The target is an FCD domain-containing protein from Neiella.

Target sequence: MSYQQSERVSAYFVTLHERLLAFYRKVQHGDVDELLRNQTQGYIQAGLVLSVLDKDGARACMEKAHFEVFQQTIDERLEYKQYKLDLLNAIESGDEALLQQPAISRKYRVTQ

Starting binder sequence: QLIRALRFLAELFLSTGSKSAEKVAPIVERVLRELKESGDSSEETRRAIERVEVAIEFRKFLN

Co-folded model of the target and the binder:
Amino acid sequence: MSYQQSERVSAYFVTLHERLLAFYRKVQHGDVDELLRNQTQGYIQAGLVLSVLDKDGARACMEKAHFEVFQQTIDERLEYKQYKLDLLNAIESGDEALLQQPAISRKYRVTQ
Amino acid sequence: QLIRALRFLAELFLSTGSKSAEKVAPIVERVLRELKESGDSSEETRRAIERVEVAIEFRKFLN
Repeated sequence: MSYQQSERVSAYFVTLHERLLAFYRKVQHGDVDELLRNQTQGYIQAGLVLSVLDKDGARACMEKAHFEVFQQTIDERLEYKQYKLDLLNAIESGDEALLQQPAISRKYRVTQ
Repeated sequence: QLIRALRFLAELFLSTGSKSAEKVAPIVERVLRELKESGDSSEETRRAIERVEVAIEFRKFLN
């Protein structure tokens, strides 16, 4: 592996990490930034086309940046969002079964 | 062919807003499943599948 090739690969991953952080920070604050999302997705796709990145590498990069922003894995955050939706629906419909809090809700209790 | 259809659907999926992406995602997932079940093991198909799978995973965070 040439020195210049190693530098180019490192620059790709540094930039990818920075873009993922910027994107996840926007998501964290509830900002819909479709331009940043499309730019970040396009950058990931370029890496796949050039074979600098594969599926496992892309997943690892996403998890690393996501964890730095949310202090949760991707699956954990998605599960918590679904839990919040289910709870809200139960309150609106009066479904008593969902008002009993499962152990998983204590795991994901949000702090300010 | 299915590869061209997948590329078109992926491009549409990548370029649309969140609401449109939700409508297109089930179709993309069905075409993806059909490609995997077709037995086509070409490198071109494998790479197309990989690109779409990563795109789907990345968009999971939007909601």

None of these binders has been made or tested, and every structure and binding effect described is a computed prediction.

The first variant carries A55I, in the binder's third helix, where Ala55 only grazes the target's Gln41 and Gln45. It ranks worse than the starting design, which remains the reference for comparison. The modelled placement is too uncertain to assign contacts to Ile55, so crowding by the larger, branched side chain is only a guess.

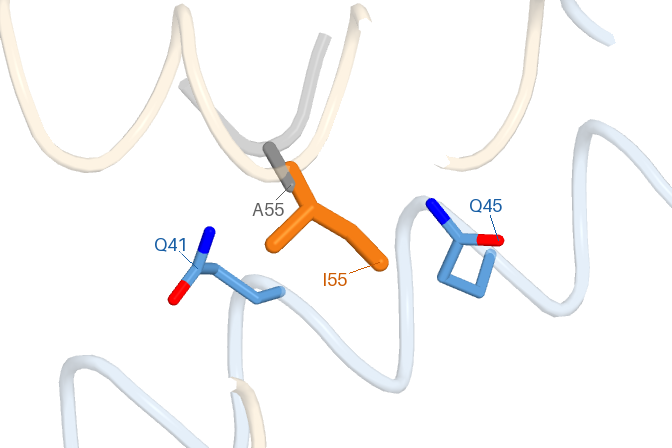
A55I beside target Gln41 and Gln45, with the old side chain in gray, the new one in orange and target residues in blue. In every panel, a dashed line is a polar contact in that particular model; only those that persist from model to model count as bonds in the text.

The next variant pairs R47K and R59E on the same helix. Binder Arg47 hydrogen-bonds to target Ser51 and the Val49 backbone, while binder Arg59 rests against target Gln41, near the like-charged Arg37. Predicted binding is about the same, and the reference stays. Lys47 keeps the Ser51 bond and switches to the backbone of target Leu48, and Glu59 forms a salt bridge with Arg37. Turning repulsion into attraction brings no net gain here, though the two mutations could offset each other.

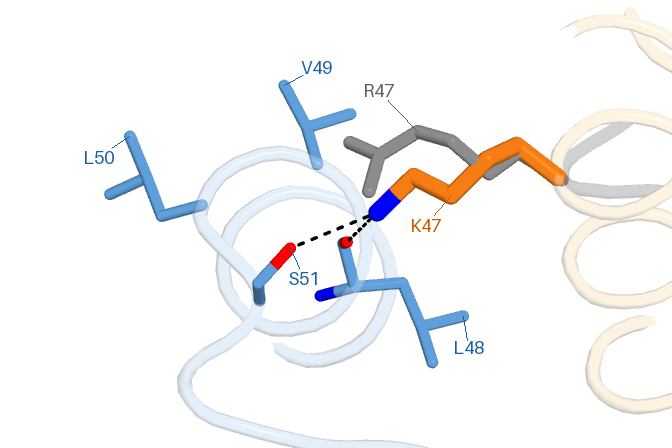
R47K with target Leu48, Val49 and Ser51.

G17S, F61S and L62I come together. Binder Gly17, in a loop, lightly brushes target Glu34 and Arg37. Near the end of the third helix, Phe61 leans on target Ile74, and Leu62 on target Phe23 and Arg37. The calculation favors this variant, and it becomes the reference. Ser17 and Ile62 keep their predecessors' partners. Ser61 still meets Ile74, but also lies against target Tyr24, hydrogen-bonds to it, and bonds through its own backbone to target Arg77. Binder Phe58 loses contact with Arg37. A small hydroxyl side chain plausibly suits the polar end of Tyr24, but no single mutation can be credited.

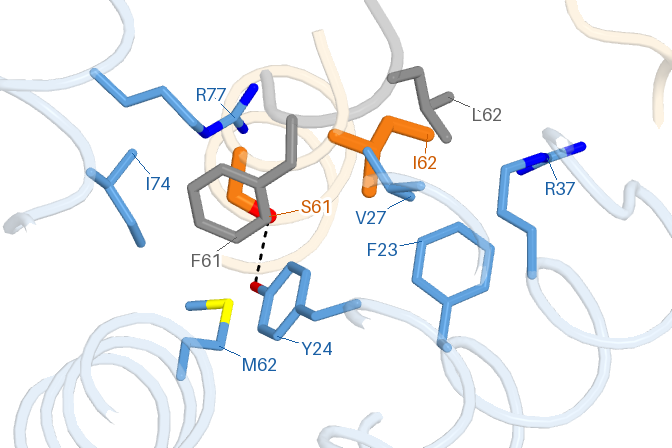
F61S and L62I among target Phe23, Tyr24, Arg37, Ile74 and Arg77.

Another variant combines R47E, R51K and A55D along the third helix. Binder Arg47 bonds to target Val49 and Ser51, and Ala55 skims target Gln41 and Gln45. Binder Arg51 lies on target Leu48, with its backbone bonded to Gln45. The combination is predicted to bind worse and is dropped. Glu47 has no lasting target contact, Lys51 keeps the backbone bond but leans on Gln45 instead of Leu48, and Asp55 hydrogen-bonds to Gln41. A salt bridge from binder Glu57 to target Lys55 also disappears. The lost hold around Leu48 to Ser51 may outweigh the new bond, although the effects cannot be separated.

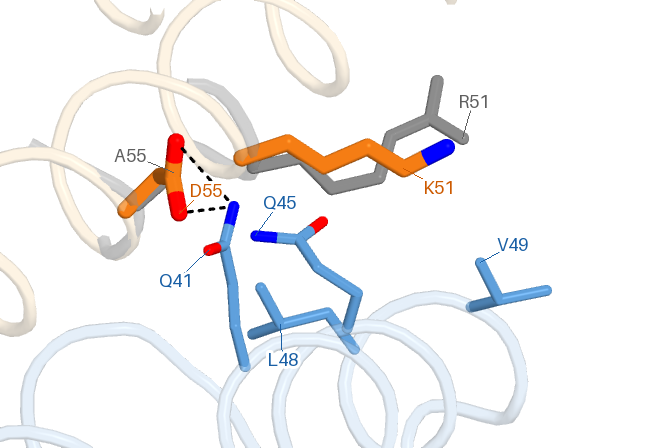
R51K and A55D near target Gln41, Gln45 and Leu48.

V54N changes a valine in the middle of the third helix that nestles against target Leu48, Lys55 and Ala58. This variant ranks far worse, so valine stays. Asn54 hydrogen-bonds to target Gln41 and Gln45 but retains only Leu48 of its former partners. Binder Glu57 loses its bridge to Lys55, and binder Phe58 no longer reaches target Leu20. The site probably needs a nonpolar side chain: an amide pays to shed its water, and new hydrogen bonds need not repay that cost.

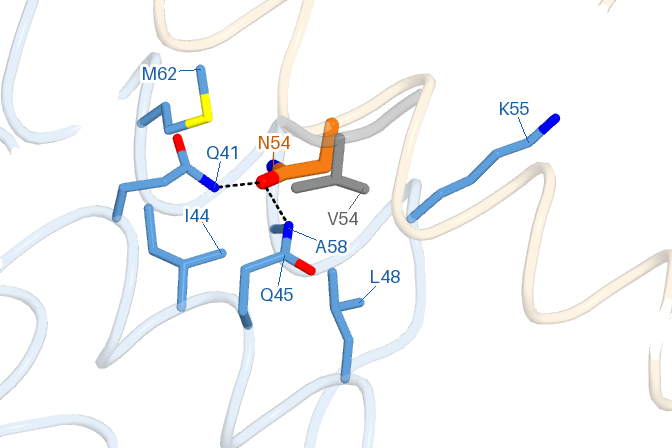
V54N surrounded by target Gln41, Gln45, Leu48, Lys55 and Ala58.

S18G and N63D alter the binder's second helix and its tail. Ser18 has only glancing contact with target Glu34 and Arg37, and the Asn63 backbone hydrogen-bonds to target Lys81. The ranking hardly moves, and neither mutation is kept. Gly18 makes no consistent contact, while Asp63 preserves the backbone bond, which needs no particular side chain. Binder Ile62 gains target Val27, and binder Glu57 loses target Lys55. Neither replaced side chain appears to contribute much.

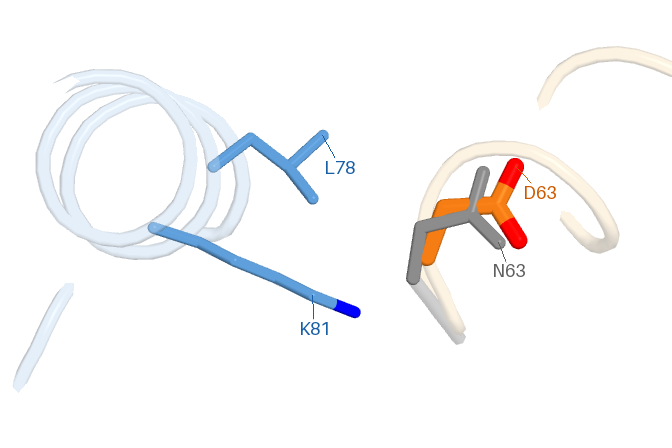
N63D next to target Leu78 and Lys81.

R51M replaces the third-helix arginine that rests on target Leu48 and bonds through its backbone to target Gln45. The mutation is predicted to weaken binding, and the reference stands. Met51 keeps both interactions and adds close contact with target Gln45 and Val49, so the contacts do not explain the result. Arginine's charge or its compatibility with water may matter here.

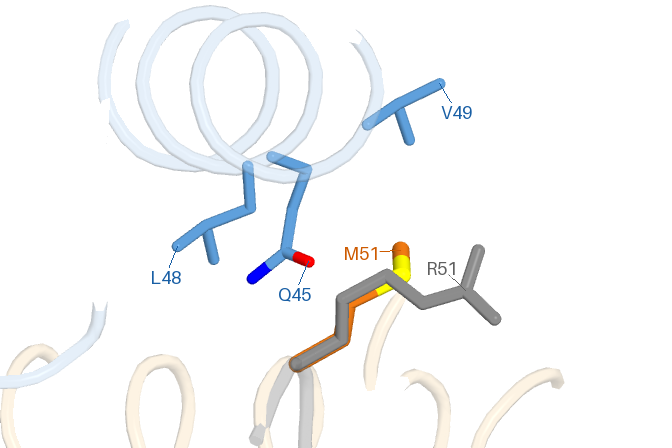
R51M against target Gln45, Leu48 and Val49.

S18N returns to the second-helix serine at the fringe of target Glu34 and Arg37. The variant ranks better and takes over as the reference. Asn18 lies against Glu34, hydrogen-bonds to it through both backbone and side chain, and also bonds to Arg37. Binder Arg59 now settles against Arg37 too. The longer amide, which both donates and accepts hydrogen bonds, seems to reach charged partners that serine and glycine cannot engage.

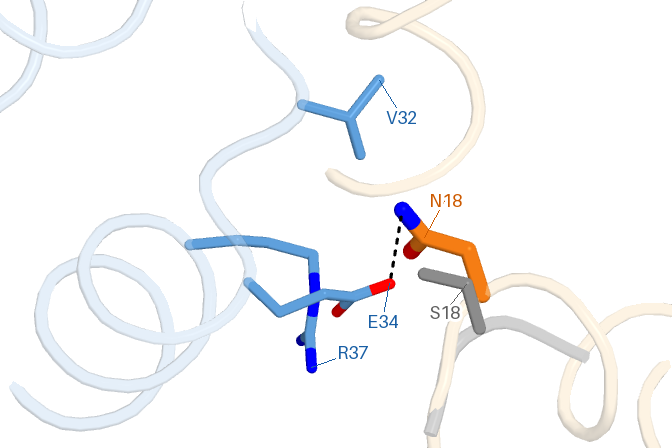
S18N with target Val32, Glu34 and Arg37.

In the first helix, L14W replaces a leucine lying across target Gln41 and Gln45. It is disfavored by the calculation and is not carried forward. Trp14 touches the same glutamines, but binder Asn18 loses its hydrogen bonds to target Glu34. The bulky ring may displace the neighboring stretch of binder without gaining a new partner.

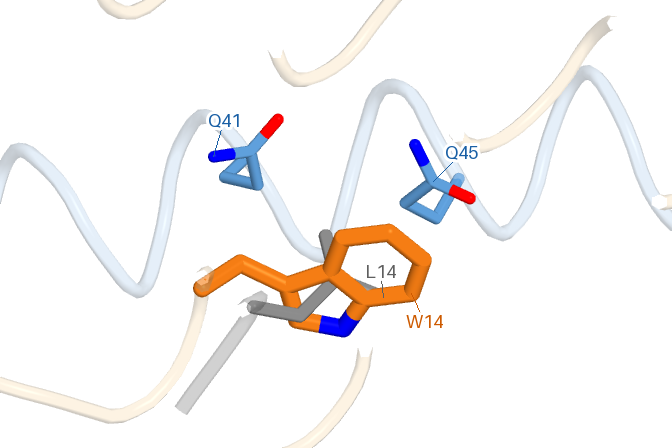
L14W beside target Gln41 and Gln45.

F58I alters a third-helix residue enclosed by target Leu20, Phe23, Thr40, Gln41, Ile44 and Met62. Predicted binding is far worse, and phenylalanine is retained. Ile58 fails to reach Leu20 and Thr40. Binder Asn18 also loses its bonds to target Glu34, and binder Arg59 no longer rests on target Arg37. Hydrophobicity alone seems insufficient, as this largely nonpolar pocket probably needs the length and flat shape of the ring.

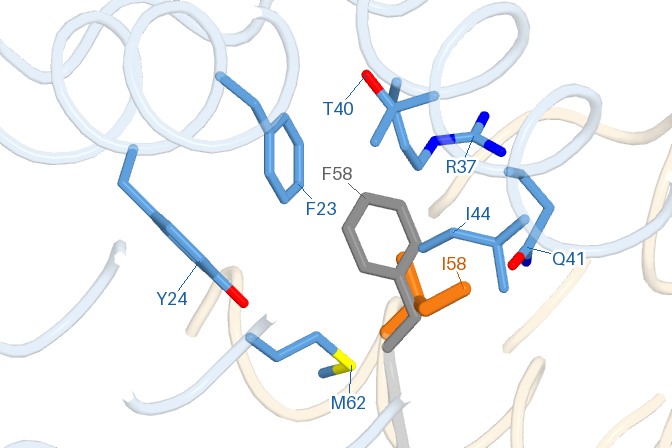
F58I among target Phe23, Thr40, Gln41, Ile44 and Met62.

T16A falls in the loop after the first helix, where the Thr16 backbone hydrogen-bonds to target Arg37. This mutation is predicted to strengthen binding and joins the reference. Ala16 keeps the backbone bond, and binder Phe58 regains contact with Arg37. A smaller side chain may let the region settle more closely, though the local contacts show no direct cause.

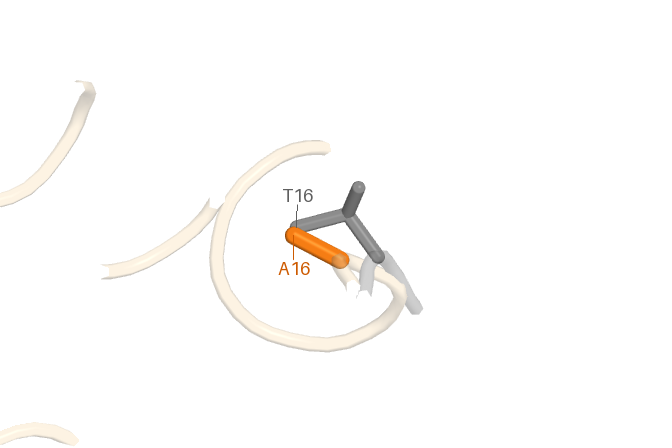
T16A in the binder loop, with no target residue near enough to be drawn.

F13Y and K60D are tried as a pair. Phe13, in the first helix, has no persistent target contact, and Lys60, in the third, just brushes target Leu78. The variant is predicted to bind better and becomes the reference. Tyr13 and Asp60 are no more engaged than their predecessors. Elsewhere, binder Ile62 trades target Arg37 for Tyr24 and Val27, and binder Asn63 loses a backbone bond to target Arg77. A more nonpolar seat for Ile62 could explain the gain, but which mutation produces it is unknown.

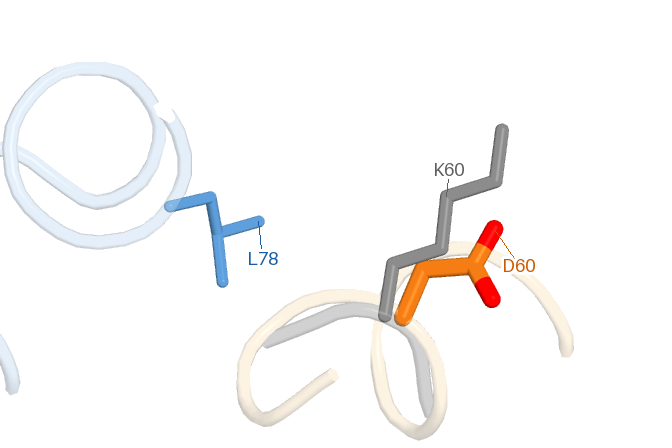
K60D near target Leu78.

The next variant joins L14G and I62F. Binder Leu14 covers target Gln41 and Gln45, while binder Ile62 sits against target Phe23, Tyr24 and Val27. The calculation strongly disfavors the pair, leaving the reference unchanged. Gly14 scarcely reaches target Arg37 and Gln41, and Phe62 exchanges Tyr24 for Arg37. Binder Ala10 gains a backbone bond to Gln41, and binder Ser15 engages target Arg37 and Asn38, but the binder's Ala16 and Asn18 lose their bonds to Arg37 and Glu34, respectively. Glycine may loosen the first helix, the ring may crowd its site, or both.

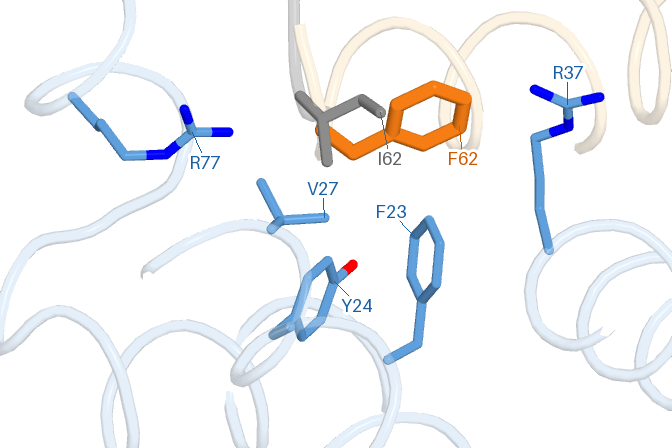
I62F with target Phe23, Tyr24, Val27 and Arg37.

S17H changes the loop serine that lightly touches target Glu34 and Arg37. It ranks far worse and is discarded. His17 only grazes Glu34, and binder Asn18 loses its backbone bond and close fit to that residue. New contacts from binder Glu57 to target Arg59 and from binder Ile62 to target Val32 do not compensate. The loop probably needs a small residue here to position Asn18.

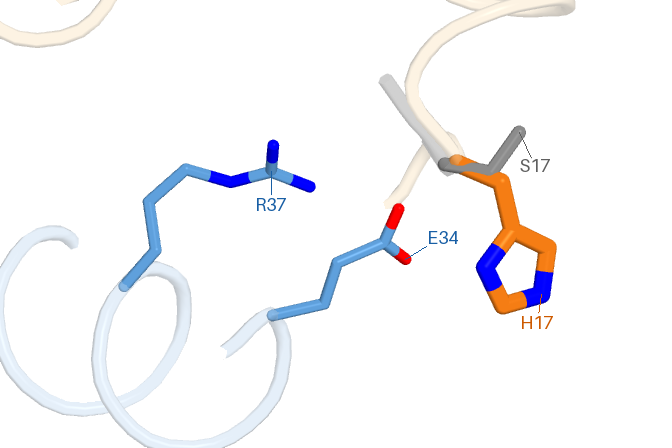
S17H near target Glu34 and Arg37, with the old binder overlaid on the new pose.

R4E and R59Q each replace a binder arginine. Arg4, in the first helix, has no regular target partner, while Arg59 lies against target Arg37 despite their shared charge. This variant is predicted to bind far worse, so both arginines stay. Glu4 remains unengaged and Gln59 hydrogen-bonds to Arg37, but binder Asn18 loses its side-chain bonds to target Glu34 and Arg37, along with its close fit to Glu34. That disruption is a likely cause, though either mutation could be responsible, and glutamate at binder position 59 is tolerated alongside R47K.

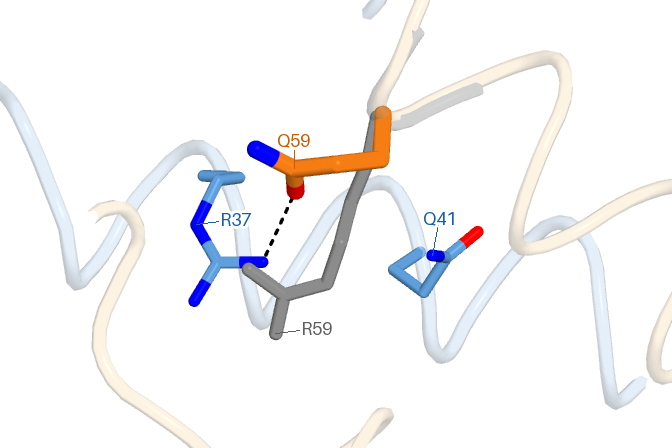
R59Q beside target Arg37 and Gln41.

R47H replaces the third-helix arginine that hydrogen-bonds to target Ser51 and the backbones of Leu48 and Val49. The variant ranks about level with the reference, which is kept. His47 holds only the Leu48 backbone bond, and binder Glu50 loses contact with Leu48. Together with the lysine variant, this suggests that a hydrogen-bond donor able to reach the target backbone may be enough.

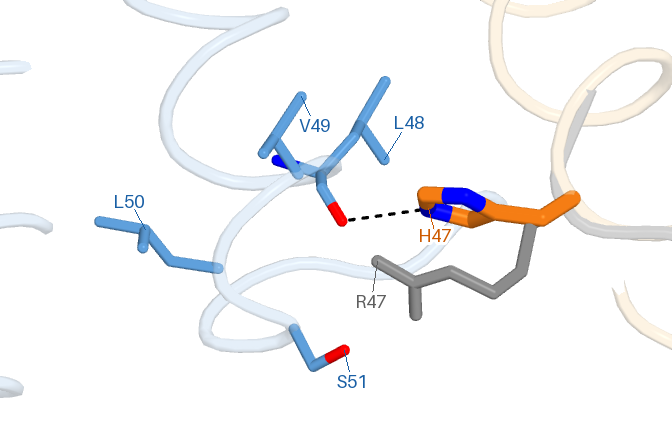
R47H with target Leu48, Val49 and Ser51.

The best design overall carries F13Y, T16A, G17S, S18N, K60D, F61S and L62I. It ranks far better than the start, and its interface is predicted with confidence.

Final binder sequence: QLIRALRFLAELYLSASNKSAEKVAPIVERVLRELKESGDSSEETRRAIERVEVAIEFRDSIN

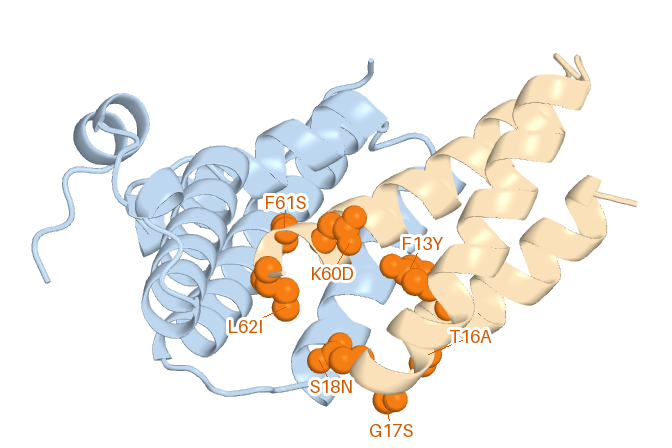
The whole final complex, with the target in pale blue, the binder in pale orange and side chains that differ from the start as orange spheres.

Against this target, the predictions favor a nonpolar core on the binder's third helix. Position 58 suits a phenylalanine ring reaching target Leu20, Phe23, Ile44 and Met62, and position 54 a compact hydrophobic side chain against target Leu48 and Ala58. Isoleucine at 62 and serine at 61 meet the surface around target Tyr24, although their support comes from combined mutations.

Around that core, the favored design has leucine at 14 over target Gln41 and Gln45, arginine at 51, and a hydrogen-bond donor at 47. Binder Glu53 and Glu57 complement the target's Lys55 and Arg59, but no variant tests them directly. The predictions also favor asparagine at 18 bonding to target Glu34 and Arg37, with small residues at 16 and 17.

The calculation argues against a polar amide at 54, a shorter side chain at 58, methionine at 51, and added bulk at 14, 17 or, less certainly, 55. Several disfavored variants also loosen binder Asn18 from target Glu34, so changes that disturb this pairing are best avoided even when they add contacts elsewhere.